Editing a nanobody against a cupin from Alphaproteobacteria

The target is a cupin from Alphaproteobacteria, possibly a single domain of the protein: MTVFNYDSEQGHGVAISSPNIKGHIVVLPEKGDATDWHKYGAGETYVVTAMTRFPFRREVRREDGTVEVEEYDLAAGSTIKRSGPFEHRVINLSDETVVFGKRS

The starting binder is a nanobody of 125 residues: EVQLLESGGGEVQPGGSLRLSCAASGFTFSSSFLSWYRQAPGKQREWVSTISDLGSPDYAESVKGRFTISRDNAKNTLYLQMSSLRAEDTAVYYCAKLEPIRSGGILKFLPKGYWGQGTLVTVKP

Modelled complex:
Amino acid sequence: MTVFNYDSEQGHGVAISSPNIKGHIVVLPEKGDATDWHKYGAGETYVVTAMTRFPFRREVRREDGTVEVEEYDLAAGSTIKRSGPFEHRVINLSDETVVFGKRS
Amino acid sequence: EVQLLESGGGEVQPGGSLRLSCAASGFTFSSSFLSWYRQAPGKQREWVSTISDLGSPDYAESVKGRFTISRDNAKNTLYLQMSSLRAEDTAVYYCAKLEPIRSGGILKFLPKGYWGQGTLVTVKP
């Protein structure tokens, strides 16, 4: 089992992986907690599964300082599939702990 | 009318620190994305840092760990704390309000809206 910590000026999150599952579980405990900025290359796909209710902001950044913003509120059990290329982060918008899985 | 007034520039030795301020008026500051850009002589303007309406900061790789962006919504003021300054940080620094544009279901914040007059930062060689 491997634990990753996301530390940011806005808060902190945790990613957890295990040899028994593909991908990892992300925990964003408080409103404003976010993943690190991370990249997906062309042709890379991943699936997000909401394990709790998951109201979140997704921010995509560009090198010229442009930021694209999308906001969602997923019910537990919902999935999203995404494909790169992009660089983004995900921010908890709820007052409760948010948990989701990511699988490539 | 959107107004952005930068201040706090000056001359500093390598390794020194400066704090830039940007006084803003004419728009709802607390709901805006705000950025710092810089332009060295003979170079294109480059992005330095952005702070979101939620207070979430972001930085260009060249300044990460040395610069800190912040906002004071009560004073309508954006800040850039610069430390460990290097000769390559010499530039005119600009405050910018990113322009919100909706494109389909996506809200984009673009650096082509409103800019201040700039404040010069000179780091001695």

Residues are numbered sequentially along each chain, not by an antibody scheme. The site lies mostly on the target's strands. The nanobody's CDR3 loop follows the target from Thr66 to Glu70, pairing backbone to backbone with Val67 and Val69, while CDR2 faces target Trp37, Arg57, Arg61 and Arg89. The framework meets the target's turn at Asp64 and Gly65. All structures and outcomes described here come from prediction, and none has been measured. Each variant is made from the running best and compared with it.

1. The variant carrying G55Q in CDR2 and F109H in CDR3 ranks lower than the starting design. Binder Gly55 has no steady contact, whereas Phe109 pairs with the backbone of target Val67 and rests against Val69. A polar histidine may suit that valine surface less well, but the variant cannot be placed reliably, and either edit could be responsible.

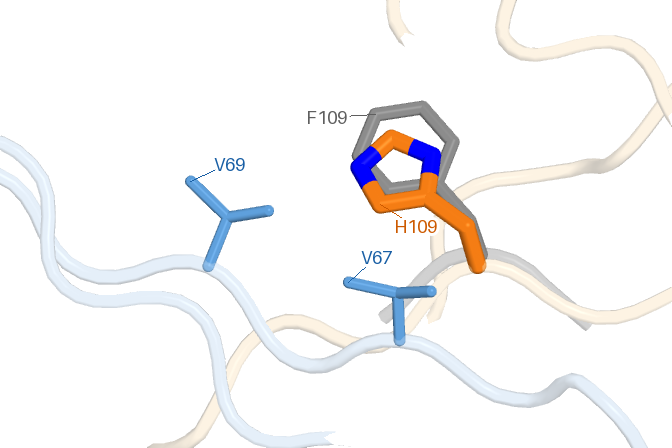
F109H overlaid on the earlier pose near target Val67 and Val69, with the old side chain gray, the new one orange and target residues blue. These views use one predicted model apiece and draw its polar contacts as dashes; only those that persist from model to model count as bonds in the text.

2. Together, the CDR2 edits D53W, G55S and S56L have a negative predicted effect. Binder Asp53 forms a salt bridge with target Arg57, and binder Ser56 only grazes target Arg89 and Ile91. The new contacts are uncertain, although losing a charge pair while adding bulk is a plausible cost.

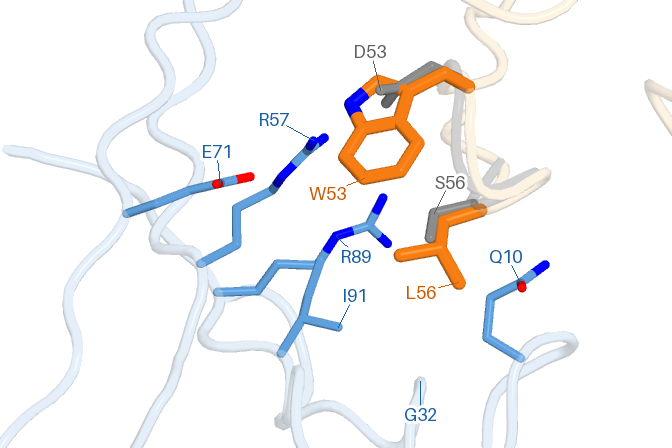
S56L and D53W on the earlier pose, with target Gln10, Arg57, Arg89 and Ile91.

3. With S56N alone, the nanobody is expected to be a stronger binder, and this variant becomes the running best. Where serine hardly reaches the target, Asn56 lies against target Gln10, hydrogen-bonds to the backbone of Gly32 and uses its own backbone to bond with Arg89. The longer polar side chain probably spans a gap that serine leaves open.

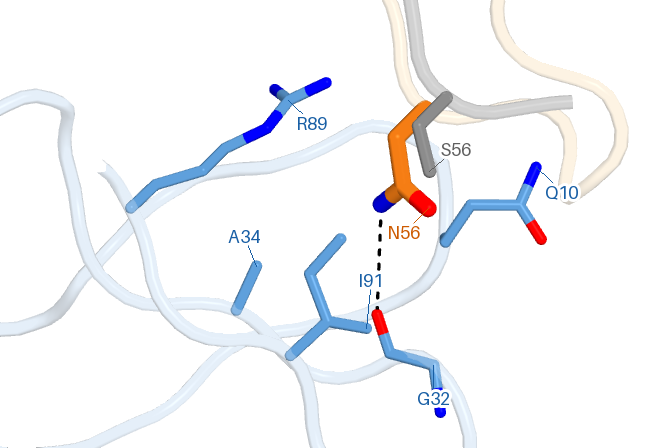
S56N among target Gln10, Gly32, Ala34, Arg89 and Ile91.

4. Combining D58N in CDR2 with I101R and P111G in CDR3 gives a variant that ranks lower. Binder Asp58 hydrogen-bonds to target Trp37 and forms a salt bridge with Arg61; binder Pro111 touches target Thr66, and binder Ile101 has no regular partner. No dependable pose emerges, so the lost charge cannot be separated from the added arginine or a more flexible CDR3.

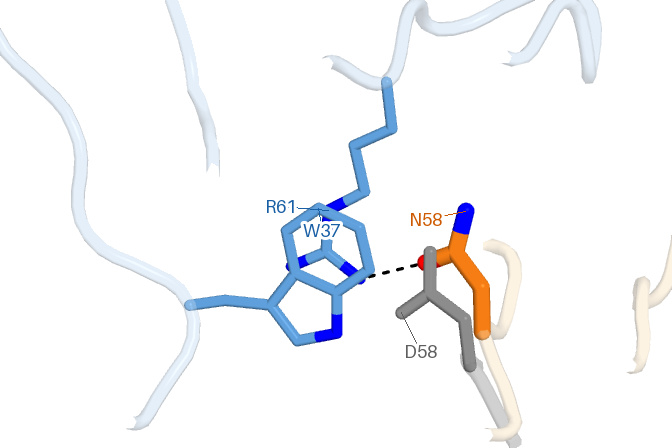
D58N beside target Trp37 and Arg61.

5. The predicted effect of K108D in CDR3 is strongly negative. Binder Lys108 lies against target Glu68, so the edit would put one acid beside another. Repulsion is the likely explanation, though the variant's own contacts remain unresolved.

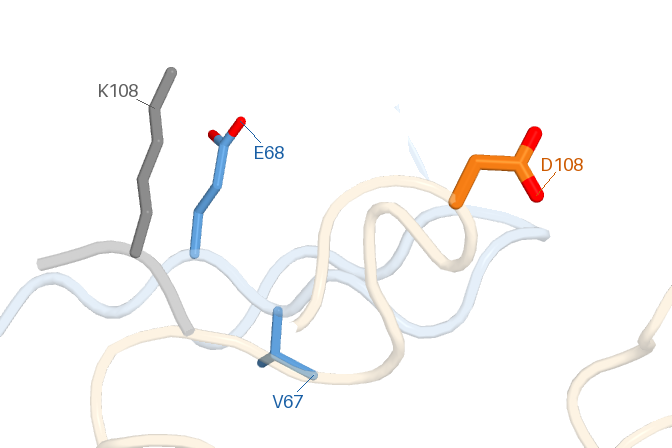
K108D superimposed on the earlier pose, near target Val67 and Glu68.

6. D53N in CDR2 is expected to give a weaker binder. The salt bridge to target Arg57 becomes a hydrogen bond, and at target Asp64 a contact from binder Trp47 disappears while one from Pro111 appears. Since asparagine keeps nearly the shape of aspartate, the result suggests that the charge itself matters here.

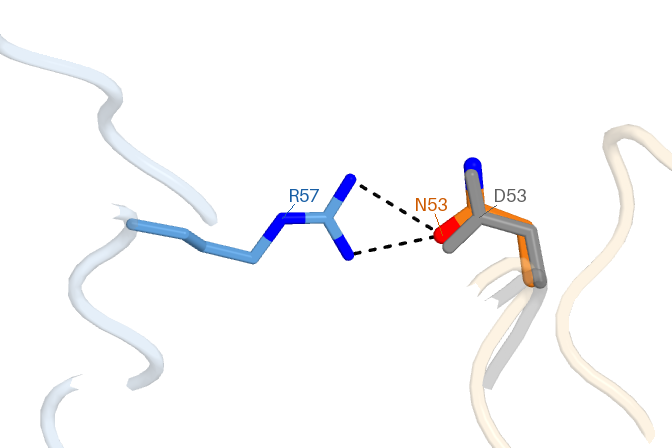
D53N facing target Arg57.

7. The CDR2 pair D53S and G55S ranks far lower. In the running best, binder Asp53 pairs with target Arg57, and the backbone of binder Gly55 bonds to target Gln10. The variant has no trustworthy placement. Serine cannot supply the salt bridge, and replacing glycine may also restrict the loop's conformation.

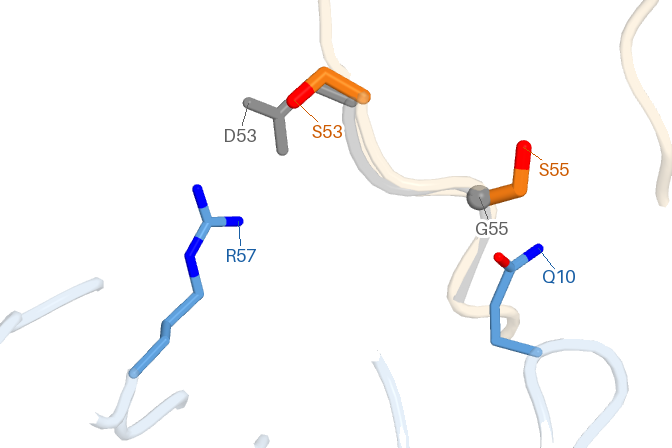
D53S and G55S on the earlier pose, with target Gln10 and Arg57.

8. A variant with L54V and Y59F in CDR2 and L110V in CDR3 ranks lower. Binder Leu54 rests on target Arg57, which the shorter valine scarcely reaches. Binder Phe59 makes fuller contact with target Glu9, Val110 retains the contact with target Thr66, and binder Trp47 loses target Asp64. Reduced packing around the arginine may contribute, but no edit is isolated.

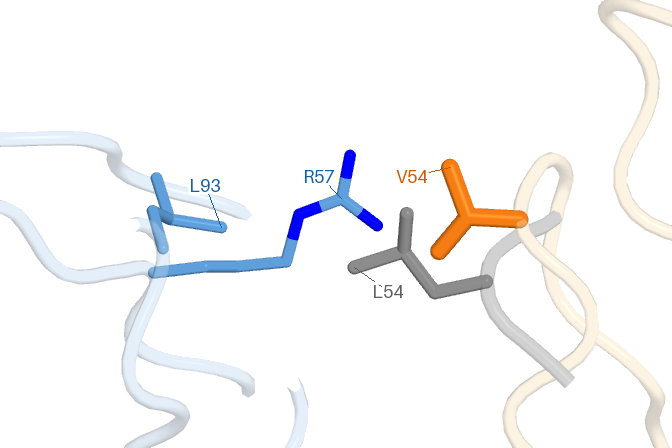
L54V with target Arg57 and Leu93.

9. D53K, D58Y and Y59W, all in CDR2, are expected to make a much weaker binder. They remove the acids paired with target Arg57 and Arg61, and enlarge a residue that only brushes target Glu9 and Arg61. The resulting arrangement is unclear, but a lysine and larger rings seem poorly matched to this positively charged patch.

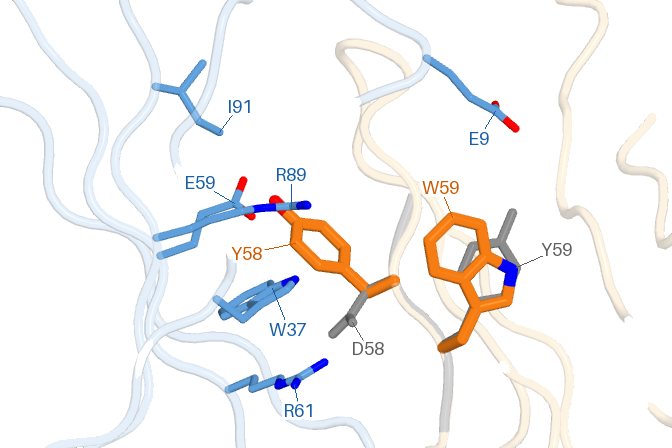
D58Y and Y59W overlaid on the earlier pose, near target Glu9, Trp37 and Arg61.

10. Editing CDR2 with L54T, N56D and P57L has a large negative predicted effect. Beforehand, binder Leu54 contacts target Arg57, binder Asn56 bonds to target Gly32 and Arg89, and binder Pro57 touches target Glu9 and bonds through its backbone to Arg89. Packing, hydrogen bonding and loop shape could all suffer, and without a reliable model they cannot be told apart.

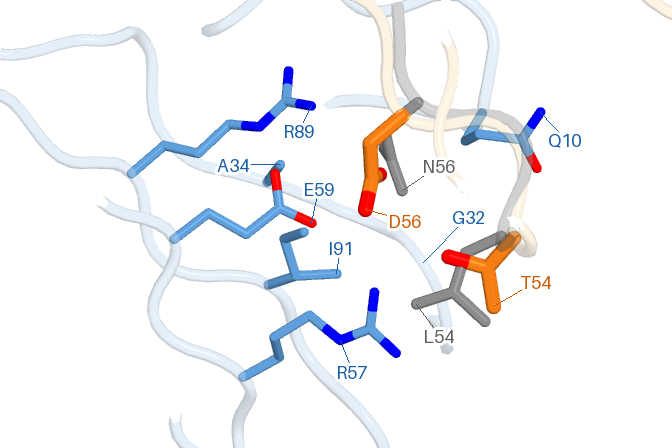
N56D and L54T on the earlier pose, with target Gln10, Gly32, Arg57 and Arg89.

11. F109Y in CDR3 leaves the ranking about level and is not carried forward. Tyrosine keeps both the backbone pairing with target Val67 and the packing against Val69. The added hydroxyl appears to be tolerated without offering anything new.

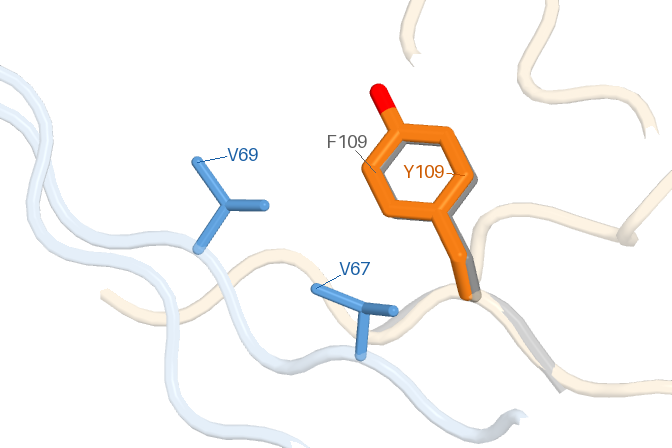
F109Y against target Val67 and Val69.

12. With the single CDR2 edit D58V, the design ranks far lower. Valine's side chain can reproduce neither the aspartate's hydrogen bond to target Trp37 nor its salt bridge with Arg61. Although the new pose is uncertain, a branched, nonpolar group seems ill suited to these polar partners.

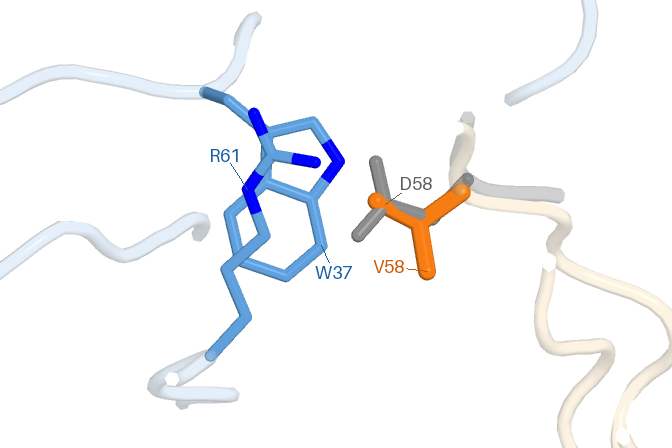
D58V next to target Trp37 and Arg61.

13. N56D in CDR2 with L110T in CDR3 is expected to yield a much weaker binder. Binder Asn56 bonds to the backbone of target Gly32, and binder Leu110 leans on target Thr66; the contacts of their replacements cannot be established. Aspartate lacks the amide's hydrogen-bond donor, which could matter both here and in variant 10, but neither variant tests it alone.

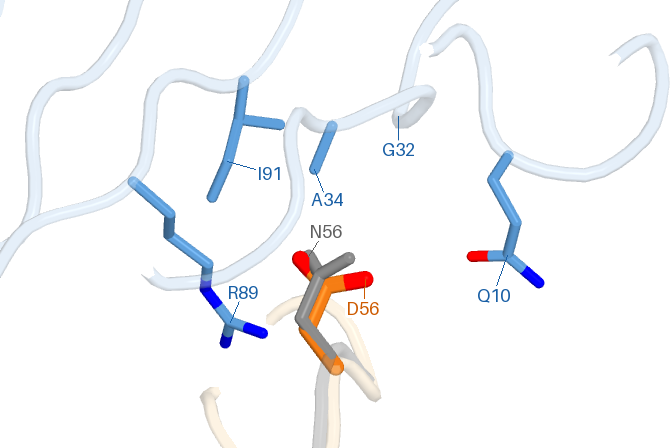
N56D surrounded by target Gln10, Gly32, Ala34, Arg89 and Ile91.

14. For L54G in CDR2 and L107F in CDR3, the predicted effect is strongly negative. Glycine removes the side chain that covers target Arg57, while phenylalanine adds bulk where the binder's backbone pairs with target Val69. Either could unsettle the interface, for which no convincing arrangement is found.

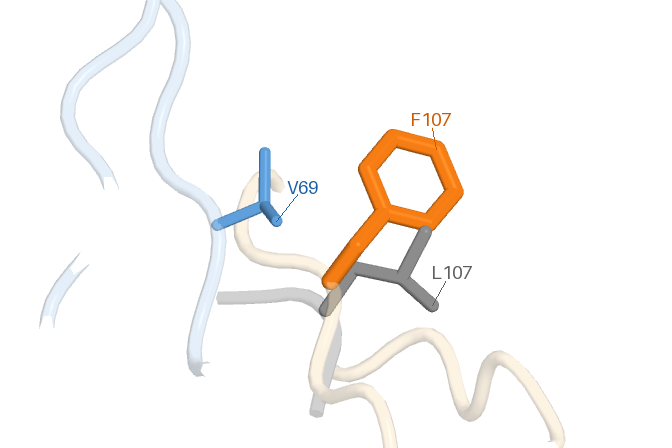
L107F beside target Val69.

15. The variant combining D58S in CDR2 with L107I and F109Y in CDR3 ranks higher, and all three edits join S56N in the running best. Binder Ser58 gives up the salt bridge and the hydrogen bond to target Trp37, but still touches that ring and hydrogen-bonds to target Arg61. Nearby, the backbone of binder Tyr59 gains a bond to the same arginine, and binder Pro57 meets target Gln10. The edited CDR3 residues keep their contacts. A small polar serine may let CDR2 settle closer, although L107I could also contribute; F109Y was neutral alone.

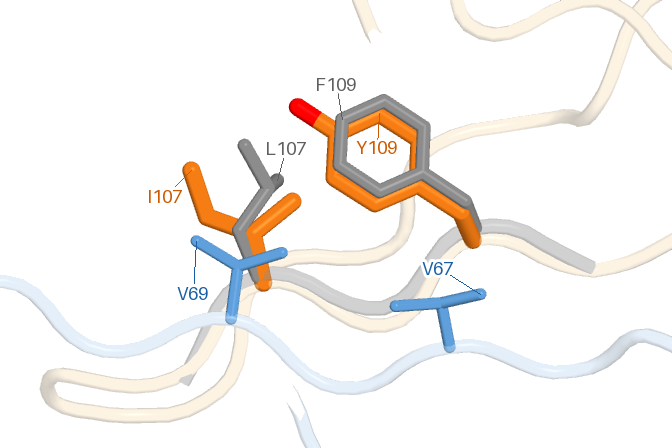
F109Y and L107I alongside target Val67 and Val69.

16. D53N in CDR2 together with L110R in CDR3 ranks far lower. The first edit again removes the charge facing target Arg57, and the second replaces the leucine on target Thr66 with a long, charged side chain. The variant cannot be positioned with confidence. Its drop exceeds that of D53N alone, hinting at a cost from the arginine, though the running best has also changed.

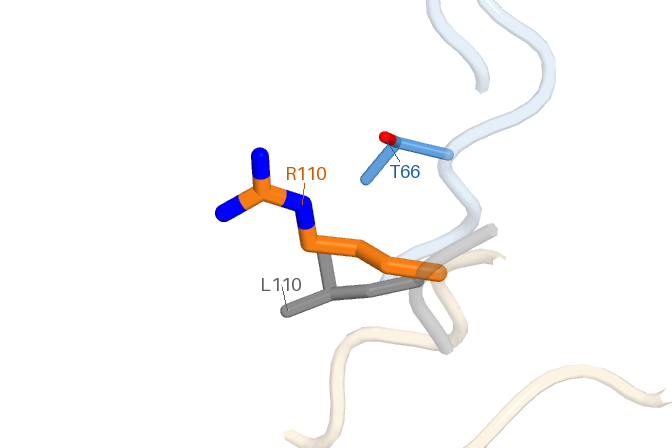
L110R superimposed on the earlier pose, by target Thr66.

17. The CDR3 edits S103V and G105R have a positive predicted effect, and both enter the running best. Binder Gly105 only skims target Val69 and Glu70, whereas Arg105 hydrogen-bonds to the backbone of target Glu71 and lies against Tyr72. Binder position 103 has no steady contact before or after. The arginine's reach along the strand is therefore the likelier explanation, but an indirect effect of the valine is not excluded.

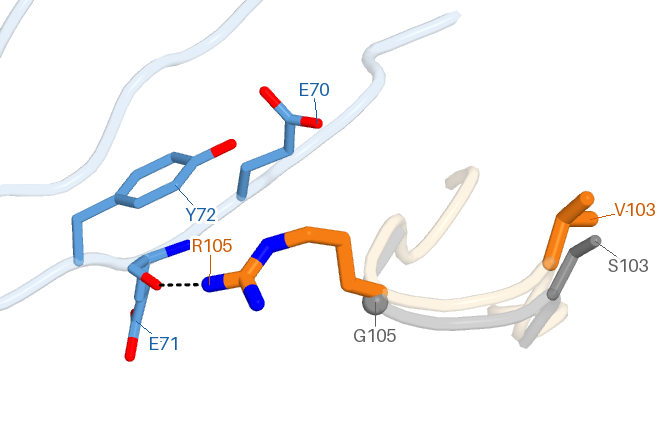
G105R and S103V with target Glu70, Glu71 and Tyr72.

18. With S52K in CDR2, the nanobody is expected to be a much weaker binder. Binder Ser52 sits just within reach of target Arg57 and Glu59. Lysine's contacts are undetermined, but it may crowd this space and bring positive charge too near the arginine.

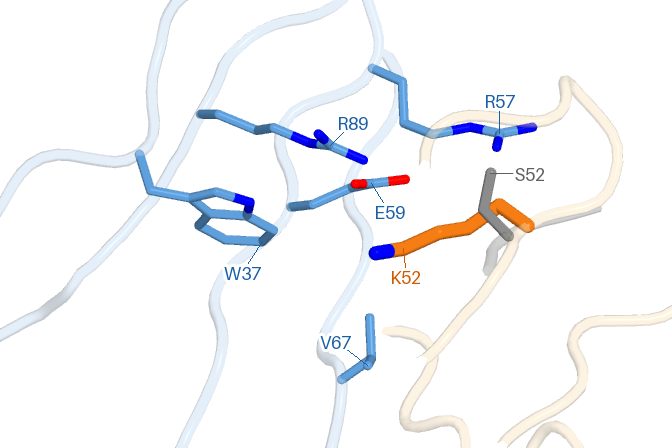
S52K among target Trp37, Arg57, Glu59, Val67 and Arg89.

19. K108I in CDR3 ranks about the same, so the running best keeps its lysine. In that design, binder Lys108 both lies against target Glu68 and forms a salt bridge with it. Isoleucine retains only the packing, while binder Pro111 gains contact with target Thr66. Read alongside K108D, this suggests that avoiding a negative charge matters more than supplying a positive one.

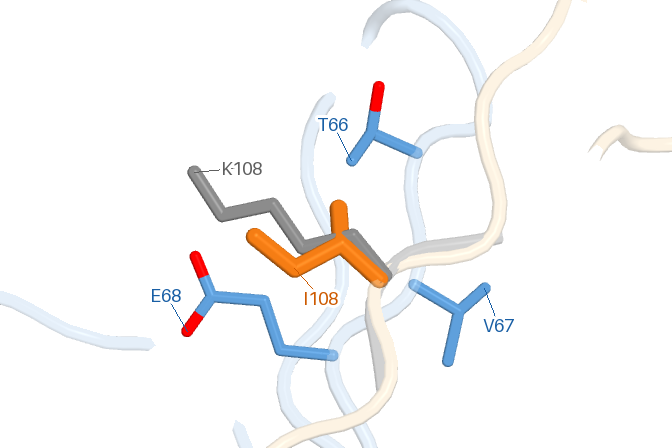
K108I near target Thr66, Val67 and Glu68.

The best design overall is variant 17, carrying S56N, D58S, S103V, G105R, L107I and F109Y: EVQLLESGGGEVQPGGSLRLSCAASGFTFSSSFLSWYRQAPGKQREWVSTISDLGNPSYAESVKGRFTISRDNAKNTLYLQMSSLRAEDTAVYYCAKLEPIRVGRIIKYLPKGYWGQGTLVTVKP

It ranks far higher than the starting design, and its interface is predicted with moderate confidence.

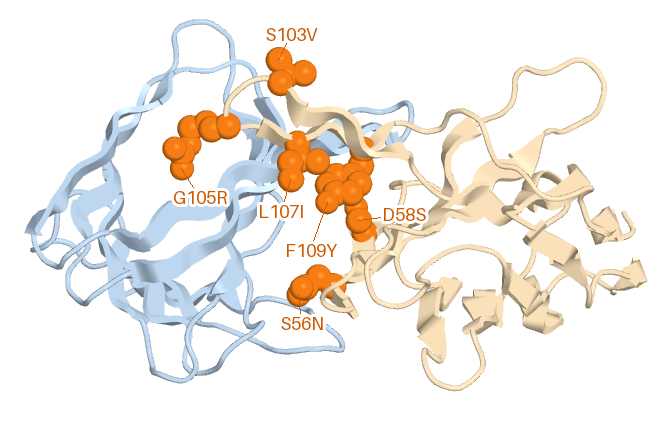
The final complex, with the target pale blue, the binder pale orange and the side chains that differ from the start as orange spheres.

The predictions favor a binder whose CDR2 fits closely against the target's arginine-rich patch. Binder position 53 does best as aspartate, paired with target Arg57, with leucine at 54 covering the same arginine. Asparagine at binder position 56, which reaches the backbone of target Gly32, is the only gain isolated by a single edit. At binder position 58, a small side chain able to bond with target Arg61 appears suitable, and it need not be charged.

Along the target's strand, the favored CDR3 pairs its backbone at positions 107 and 109 with target Val69 and Val67, with phenylalanine and tyrosine serving about equally at 109. It keeps Ile106 against target Glu68 and Glu70 and Leu110 against target Thr66, accepts lysine or isoleucine at 108, and extends Arg105 to target Glu71 and Tyr72. Binder Phe33 covers the two target valines, and framework Tyr37 and Trp47 hold the turn at target Asp64, though no edit tests these three.

The clearest things to avoid in the binder, according to the predictions, are lysine at 52, loss of the acid at 53, valine at 58 and aspartate at 108. Shortening Leu54, replacing Gly55 or Leu110, and placing aspartate at 56 also look unfavorable, but that evidence comes only from combined edits.